Design review of a minibinder against a MarR family regulator

The binder covered a mostly helical surface on a DNA-binding MarR family transcriptional regulator from Enterobacterales. One stretch of that surface mixed arginines with small and aliphatic residues, and another carried a histidine, further arginines and several polar side chains. All structures and effects on binding described here were computed, and none was measured.

Target sequence: MKNSTEISDEEWLAWRGYRRLAAIITGRIARDISEATGLSGPDFMILMELSNNPHAGLLQRELQEYIEWDKSRLSHQLSRMSSRGLVHRNRNSPSGISVSITDEGRLLLDKARPVHAASVRRNFLDLLTPEDLPELIAINERLRQFGSHIIK

Starting design, a minibinder of 91 residues: GPTAEENAELDAHMLADLREIVELVNVDGLTPDEARGPVEAIFFQFFGAPDQEAVNRIVAVLRKYAGDPRAVPEASRQAGEILLAYARRQR

Backbone model:
């Protein structure tokens, strides 16, 4: 009879490894970006998403869904970014608060992009074997499809 | 400026992020030195830049309790006090 809560040693190793490596790699990438540009990890993520919508920007609630933060956490982050001249918040939008990237935000994002790419290569991609890449893509696809069926 | 309620909500978010780091160090094998980046990321997110003295003090707490799953509450409490004290000075 199967014990639904029992996790094997090998399964624990995989889970802890995933959590540990995610933290290490994310931290190294964030450090490389911040040293080159002064942007935090969240600064970079938000600017990237806003740049994909250069014309109108995004509603703040759309950013919440993207970054998976609650309203107060995102509002604090956007306030800090606005005070640094990276984004503009427009409260007069009929659909709610809209957020757009500024010219200064775009200049810093453009500086950060090659730093990010080089860091991802050095700290993650260079460590993979050729066989690892398709396996990782397959795992990511399975997990994304599973998340889509369990949308809360 | 932010209200007392808004500050309390932000404090709760900071402490939750910090507790996640403590769990990584005490339970999941992240070293205290490897945790420096994640700790700095909290500072970047909530204050715009790390304060290295506060970061060093938090990492020292992580070092004191590293690898002991039962110490997660006490490590979180001590590291949290450092973080909250810094947050209050910024207000």
């Amino acid at each position: 009879m199967k014990n639904s809560t029992e996790i094997s040693d090998e399964e624990w190793l995989a889970w802890r490894g995933y959590r540990r490596l995610a933290a290490i790699i994310t931290g190294r990438i964030a450090r490389d970006i911040s040293e080159a540009t002064g942007l935090s990890g969240p600064d970079f993520m938000i600017l990237m998403e806003l740049s994909n919508n250069p014309h109108a920007g995004l509603l703040q609630r759309e950013l919440q869904e993207y970054i998976e933060w609650d309203k107060s956490r995102l509002s604090h982050q956007l306030s800090r970014m606005s005070s640094r001249g990276l984004v503009h918040r427009n409260r007069n939008s009929p659909s709610g608060i809209s957020v757009s990237i500024t010219d200064e935000g775009r200049l810093l994002l453009d500086k950060a992009r090659p730093v990010h790419a080089a860091s991802v290569r050095r700290n993650f991609l260079d460590l993979l074997t050729p066989e690892d890449l398709p396996e990782l893509i397959a795992i990511n696809e399975r997990l994304r499809q599973f998340g889509s069926h369990i949308i809360k | 400026g932010p209200t007392a309620e808004e500050n309390a909500e932000l404090d709760a978010h900071m402490l939750a992020d910090l507790r996640e780091i403590v769990e990584l160090v005490n339970v999941d094998g992240l070293t205290p030195d490897e945790a420096r980046g994640p700790v700095e990321a909290i500072f970047f997110q909530f204050f715009g830049a790390p304060d290295q003295e506060a970061v060093n003090r938090i990492v020292a707490v992580l070092r004191k309790y590293a690898g002991d799953p039962r110490a997660v509450p006490e490590a979180s409490r001590q590291a949290g006090e450092i973080l909250l004290a810094y947050a209050r000075r910024q207000r």

The first mutant carried L24E and Q45N, and with these in place the binder was predicted to fall far short of the starting design. The binder's L24, in helix 1, had rested against target R19, while Q45, in helix 2, had lain against target W69 and hydrogen-bonded to R73. The edits replaced a hydrophobic side chain with an acid and shortened an amide. No reliable placement emerged to show which mattered, and both were dropped.

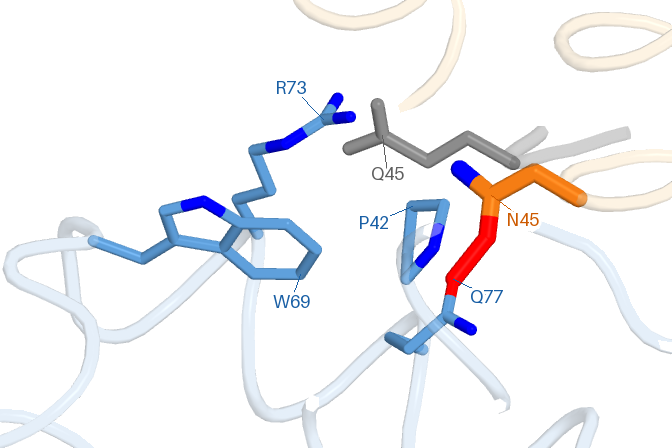
Q45N near target P42, W69, R73 and Q77, with the old side chain in gray, the new one in orange and target residues in blue. Throughout, dashed lines are the polar contacts of just the one model drawn; only those that persist from model to model count as bonds in the text.

The H13F mutant seemed, by prediction, to bind more strongly than the starting design. The binder's histidine, in helix 1, had hydrogen-bonded to target D70 and S72 and leaned on R73. Phenylalanine gave up those bonds and lay against target S72 and R73, suggesting that an aromatic face served better here than polar ring atoms. Elsewhere, binder E6 met target H76, and binder L30 left target A23. This became the best design so far.

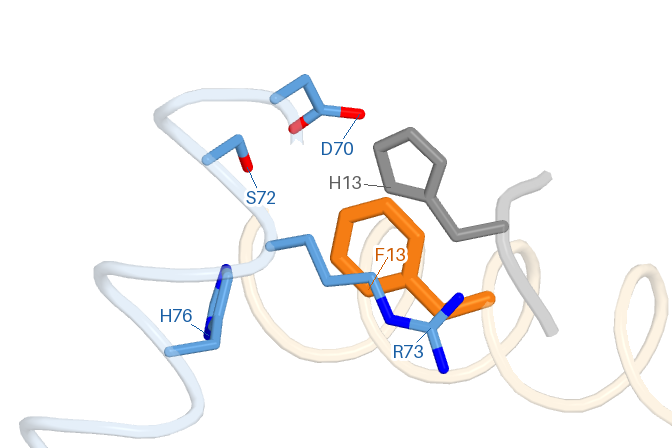
H13F beside target D70, S72, R73 and H76.

Once E9Q, D17V and A41I were added, the binder's hold was expected to loosen greatly. In helix 1, binder E9 had hydrogen-bonded to target S72 and H76, and binder D17 had formed a salt bridge with target R73. Binder A41, in helix 2, had only grazed target A30. Lost charge or crowding by isoleucine could have been responsible, but the modelled complex was too uncertain to say. None of the edits was kept.

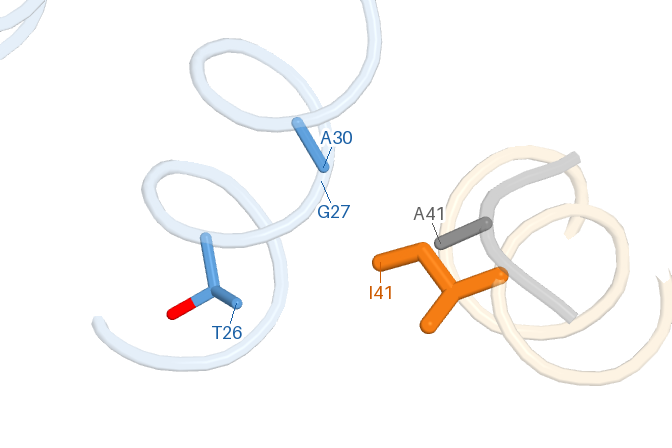
A41I beside target T26, G27 and A30.

In models of the complex, the mutant with E9D and A54V bound more favorably than the best design so far. The binder's shorter D9 kept the hydrogen bond to target H76 and settled against that residue, while losing the bond to target S72. Binder position 54, in helix 3, made no lasting contact with the target before or after. The contacts did not clearly explain the gain, and both edits were carried forward.

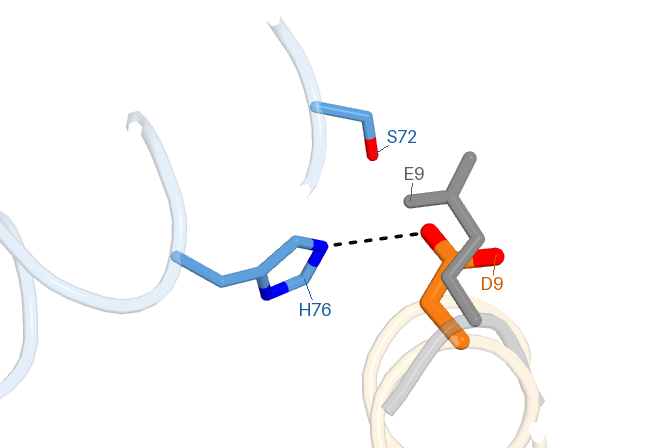
E9D beside target S72 and H76.

The predicted outcome of G37D, A41E and Q45E, all in helix 2, was a loss of binding. Where glycine had only brushed target G27 and R31, D37 pressed against both and formed a salt bridge with R31. Binder E41 lay on target A30 and hydrogen-bonded to the backbone of target G41. Binder Q45 had by now been touching target S40 and P42 and bonding to Q77, whereas E45 kept P42 and paired with target R73. These plausible contacts did not account for the loss, and the edits were set aside.

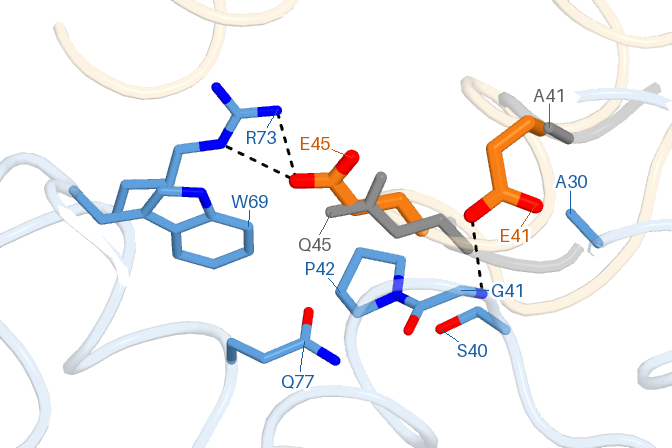
Q45E and A41E among target A30, S40, G41, P42, R73 and Q77.

With G37S, A41L and Q45V in place, the binder was predicted to do far worse than the best design so far. Valine could not reproduce the hydrogen bond from binder Q45 to target Q77, and serine and leucine added bulk where the binder had skimmed target G27, A30 and R31. Either effect might have hurt, but the mutant could not be placed with confidence and was discarded.

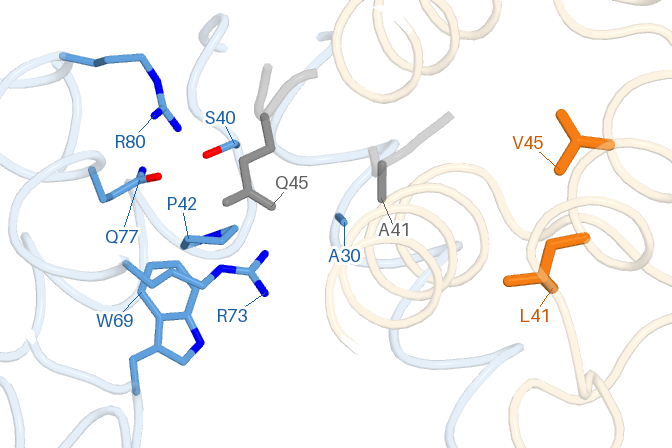
Q45V and A41L, overlaid on the earlier design's pose, near target A30, S40, P42 and Q77.

The mutant with G37D alone appeared in the model to bind about as strongly as the best design so far. Binder D37 lay against target G27, R28 and R31 and formed a salt bridge with R31, which binder F44 now touched too. A surface salt bridge may only repay the cost of taking its charges out of water, which could explain the tie. The edit was not adopted from this mutant.

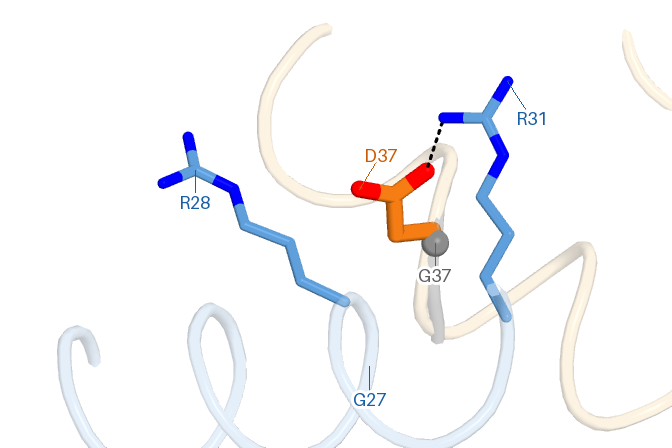
G37D beside target G27, R28 and R31.

With L10F, L24Y and E34R present, the binder's hold was predicted to weaken sharply. The binder's helix 1 leucines, L10 and L24, had rested on target H76 and R19 respectively. Its E34, in helix 2, had paired with target R20 and touched I24. The charge reversal probably set arginine against arginine, and the larger rings may have fitted poorly, though no dependable structure confirmed either idea. All three edits were dropped.

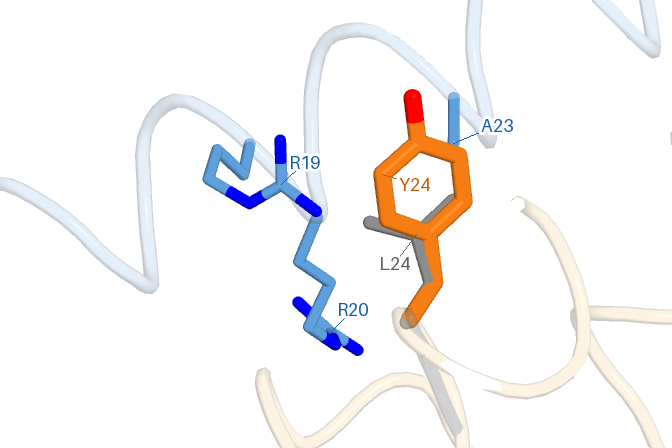
L24Y, overlaid on the earlier design's pose, near target R19, R20 and A23.

In the computed complex, the mutant with A41E and Q45E bound less favorably than the best design so far. Binder E41 again reached target A30 and the G41 backbone. Binder E45 touched target P42, paired with R73 and made a backbone hydrogen bond to R80, while binder E20 gained a salt bridge with target R19. The loss therefore did not require G37D. Confining a charge where alanine had sat may have been costly, but the two edits were not separated, and the mutant was set aside.

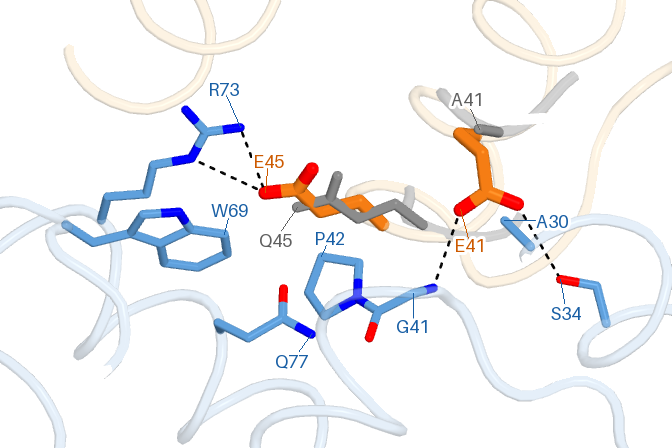
Q45E and A41E among target A30, G41, P42, R73 and Q77.

The computed result of L10A, E34K and F44K was a large loss of binding. The binder's L10 had touched target H76, its E34 had paired with target R20, and its F44, in helix 2, had rested on target S34. The mutant sat differently, with A10 on target I24, K34 just reaching target D70 and S72, and K44 in a backbone hydrogen bond with target R19. Reversing the charge opposite R20 may have helped dislodge it. None of these edits was retained.

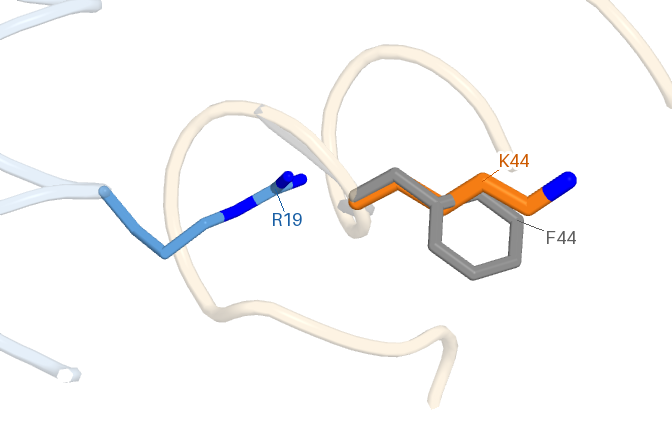
F44K near target R19, with the old binder overlaid on the mutant's pose.

Carrying F13W and G29E, the binder was predicted to trail the best design so far by a wide margin. Binder F13 had been lying against target R73 and H76, and binder G29, in the loop after helix 1, had grazed target R20. Tryptophan may have been too large, or the loop may have needed glycine's backbone freedom. No trustworthy placement was available to decide, and both edits were dropped.

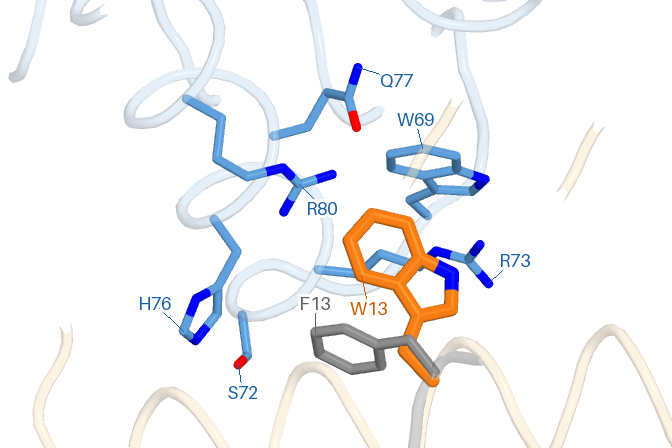
F13W, overlaid on the earlier design's pose, near target W69, S72, R73 and H76.

The mutant with L10D and F44R seemed, as modelled, to bind about as well as the best design so far. Where leucine had simply rested on target H76, binder D10 hydrogen-bonded to it and formed a salt bridge with target R80. Binder R44 kept the contact with target S34 and added a hydrogen bond to it, but also lay against target R31 with the positive charges close together. That repulsion may have offset the new bonds. The best design so far stayed unchanged.

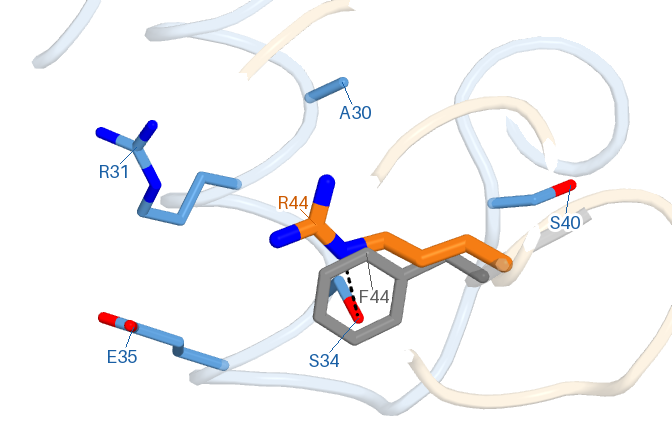
F44R beside target A30, R31, S34, E35 and S40.

Given R36L, Q45R and F46I, all in helix 2, the binder's grip was expected to slacken greatly. Binder R36 had brushed target R31, binder F46 had brushed target R73 and R80, and binder Q45 had bonded to target Q77. The mutant adopted another pose, in which L36 had no steady partner, R45 grazed target R19 and A23, and I46 made a backbone hydrogen bond to target R19. An arginine at position 45 might have been repelled by target R73 in the original pose, although its effect was not isolated. The edits were discarded.

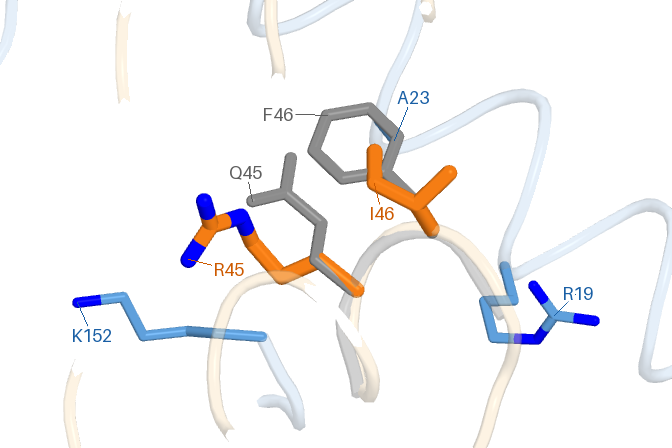
Q45R and F46I near target R19, A23 and K152, with the old binder overlaid on the mutant's pose.

Modelled with the target, the mutant combining G37D, P38N and Q45E bound more favorably than the best design so far. Binder D37 paired with target R31 as binder E40 lost its own salt bridge to that arginine, and binder E45 paired with target R73. In helix 2, proline had only skimmed target A23 and G27, whereas N38 hydrogen-bonded to the A23 backbone. Binder L24 also reached target A23, and binder G29 gained a backbone hydrogen bond to target R20.

G37D and Q45E had fared worse alongside A41E, so the difference lay in keeping A41, introducing N38, or both. Asparagine can donate hydrogen bonds that proline cannot, and the exchange may also have let the helix settle differently. All three edits were carried forward.

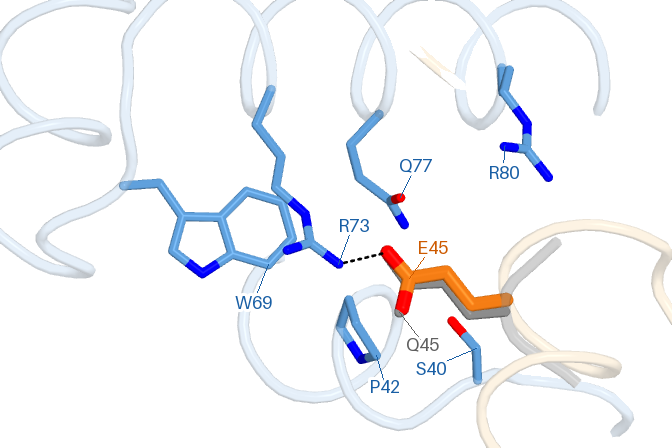
Q45E beside target S40, P42, R73, Q77 and R80.

The predicted outcome of E5D, F46Y and S76M was no real change in binding. Binder positions 5, in helix 1, and 76, in helix 4, had no persistent target contact in either form. Binder F46 had rested on target R80, while tyrosine, with its added hydroxyl, hydrogen-bonded to target R73 instead. Binder E45 picked up target S40 and binder L10 lost target H76. The exchanges apparently balanced, and the edits were not kept.

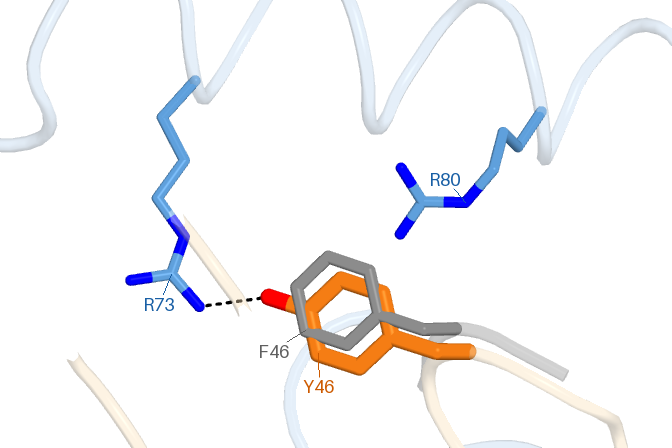
F46Y beside target R73 and R80.

With D9E and V59I in place, the binder was predicted to match the best design so far. Binder E9 kept the hydrogen bond to target H76 but no longer nestled against it, and binder F13 also lost touch with that histidine. Binder position 59, in helix 3, had no steady contact either way. Both acids thus seemed acceptable at position 9, and this mutant was not taken forward.

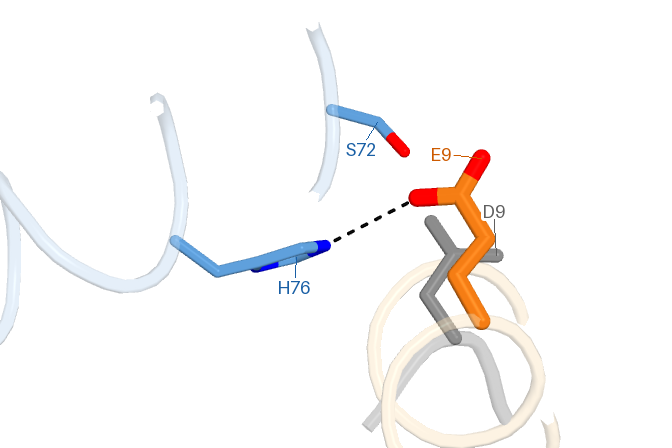
D9E beside target S72 and H76.

The mutant with D9E, L10D and F44R appeared, by prediction, to bind more strongly than the best design so far. Binder E9 and D10 both lay against target H76 and hydrogen-bonded to it, and D10 added a salt bridge to target R80 that leucine could not make. Binder R44 touched target R31 and S34 and bonded to S34, this time without an evident close approach of like charges. Binder F13 exchanged target H76 for D70, binder E20 paired with target R19, binder N38 settled on target A23, and binder F46 left target R80.

Each of these edits had earlier appeared in a mutant that only tied. The gain may therefore have depended on their combination, or on the newer helix 2, where D37 could have tempered the charge of target R31. All three were kept.

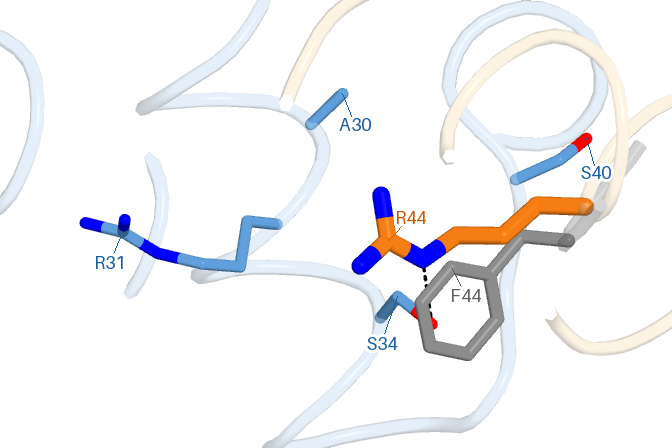
F44R beside target A30, R31, S34 and S40.

That mutant was the best design overall, with a confidently modelled interface and predicted binding far better than at the start. It differed from the starting design by L10D, H13F, G37D, P38N, F44R, Q45E and A54V, position 9 having returned to glutamate.

Final design: GPTAEENAEDDAFMLADLREIVELVNVDGLTPDEARDNVEAIFREFFGAPDQEVVNRIVAVLRKYAGDPRAVPEASRQAGEILLAYARRQR

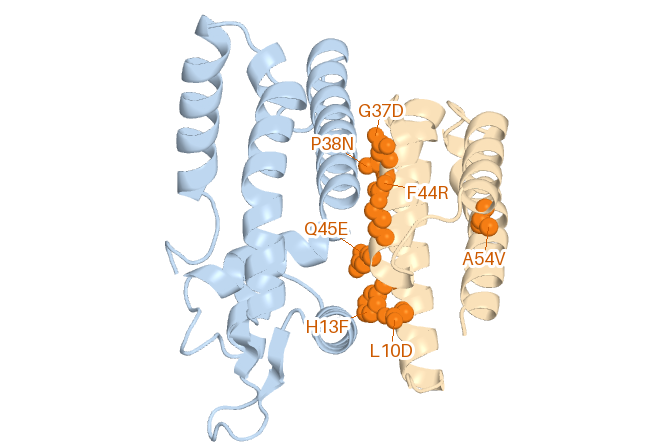
The whole final complex, with the target in pale blue, the binder in pale orange and side chains that differ from the start as orange spheres.

For this target, the predictions favored a binder that met the arginines with acids along two helices. Binder D10 faced target R80, D17 and E45 faced target R73, E20 and D28 faced target R19, E34 faced target R20, and D37 faced target R31. Either acid at binder position 9 suited target H76. Between the charges, the favored design used hydrophobic side chains, with L24 on target R19 and A23, L30 on target R20 and I24, and F13 against target D70, S72 and R73. H13F was the only edit to improve predicted binding by itself. Hydrogen-bond donors at binder positions 38 and 44, facing the target's A23 backbone and S34, were favored as parts of combinations.

The predictions went against every mutant that enlarged binder A41, put a positive charge at position 34, or gave position 45 asparagine, valine or arginine. They also went against those that replaced D17, L24 or G29 or put tryptophan at position 13. All of those edits came with others, so they remained suspects rather than proven causes. An added salt bridge did not by itself ensure better predicted binding, and the favored acids were best judged together with their neighbors.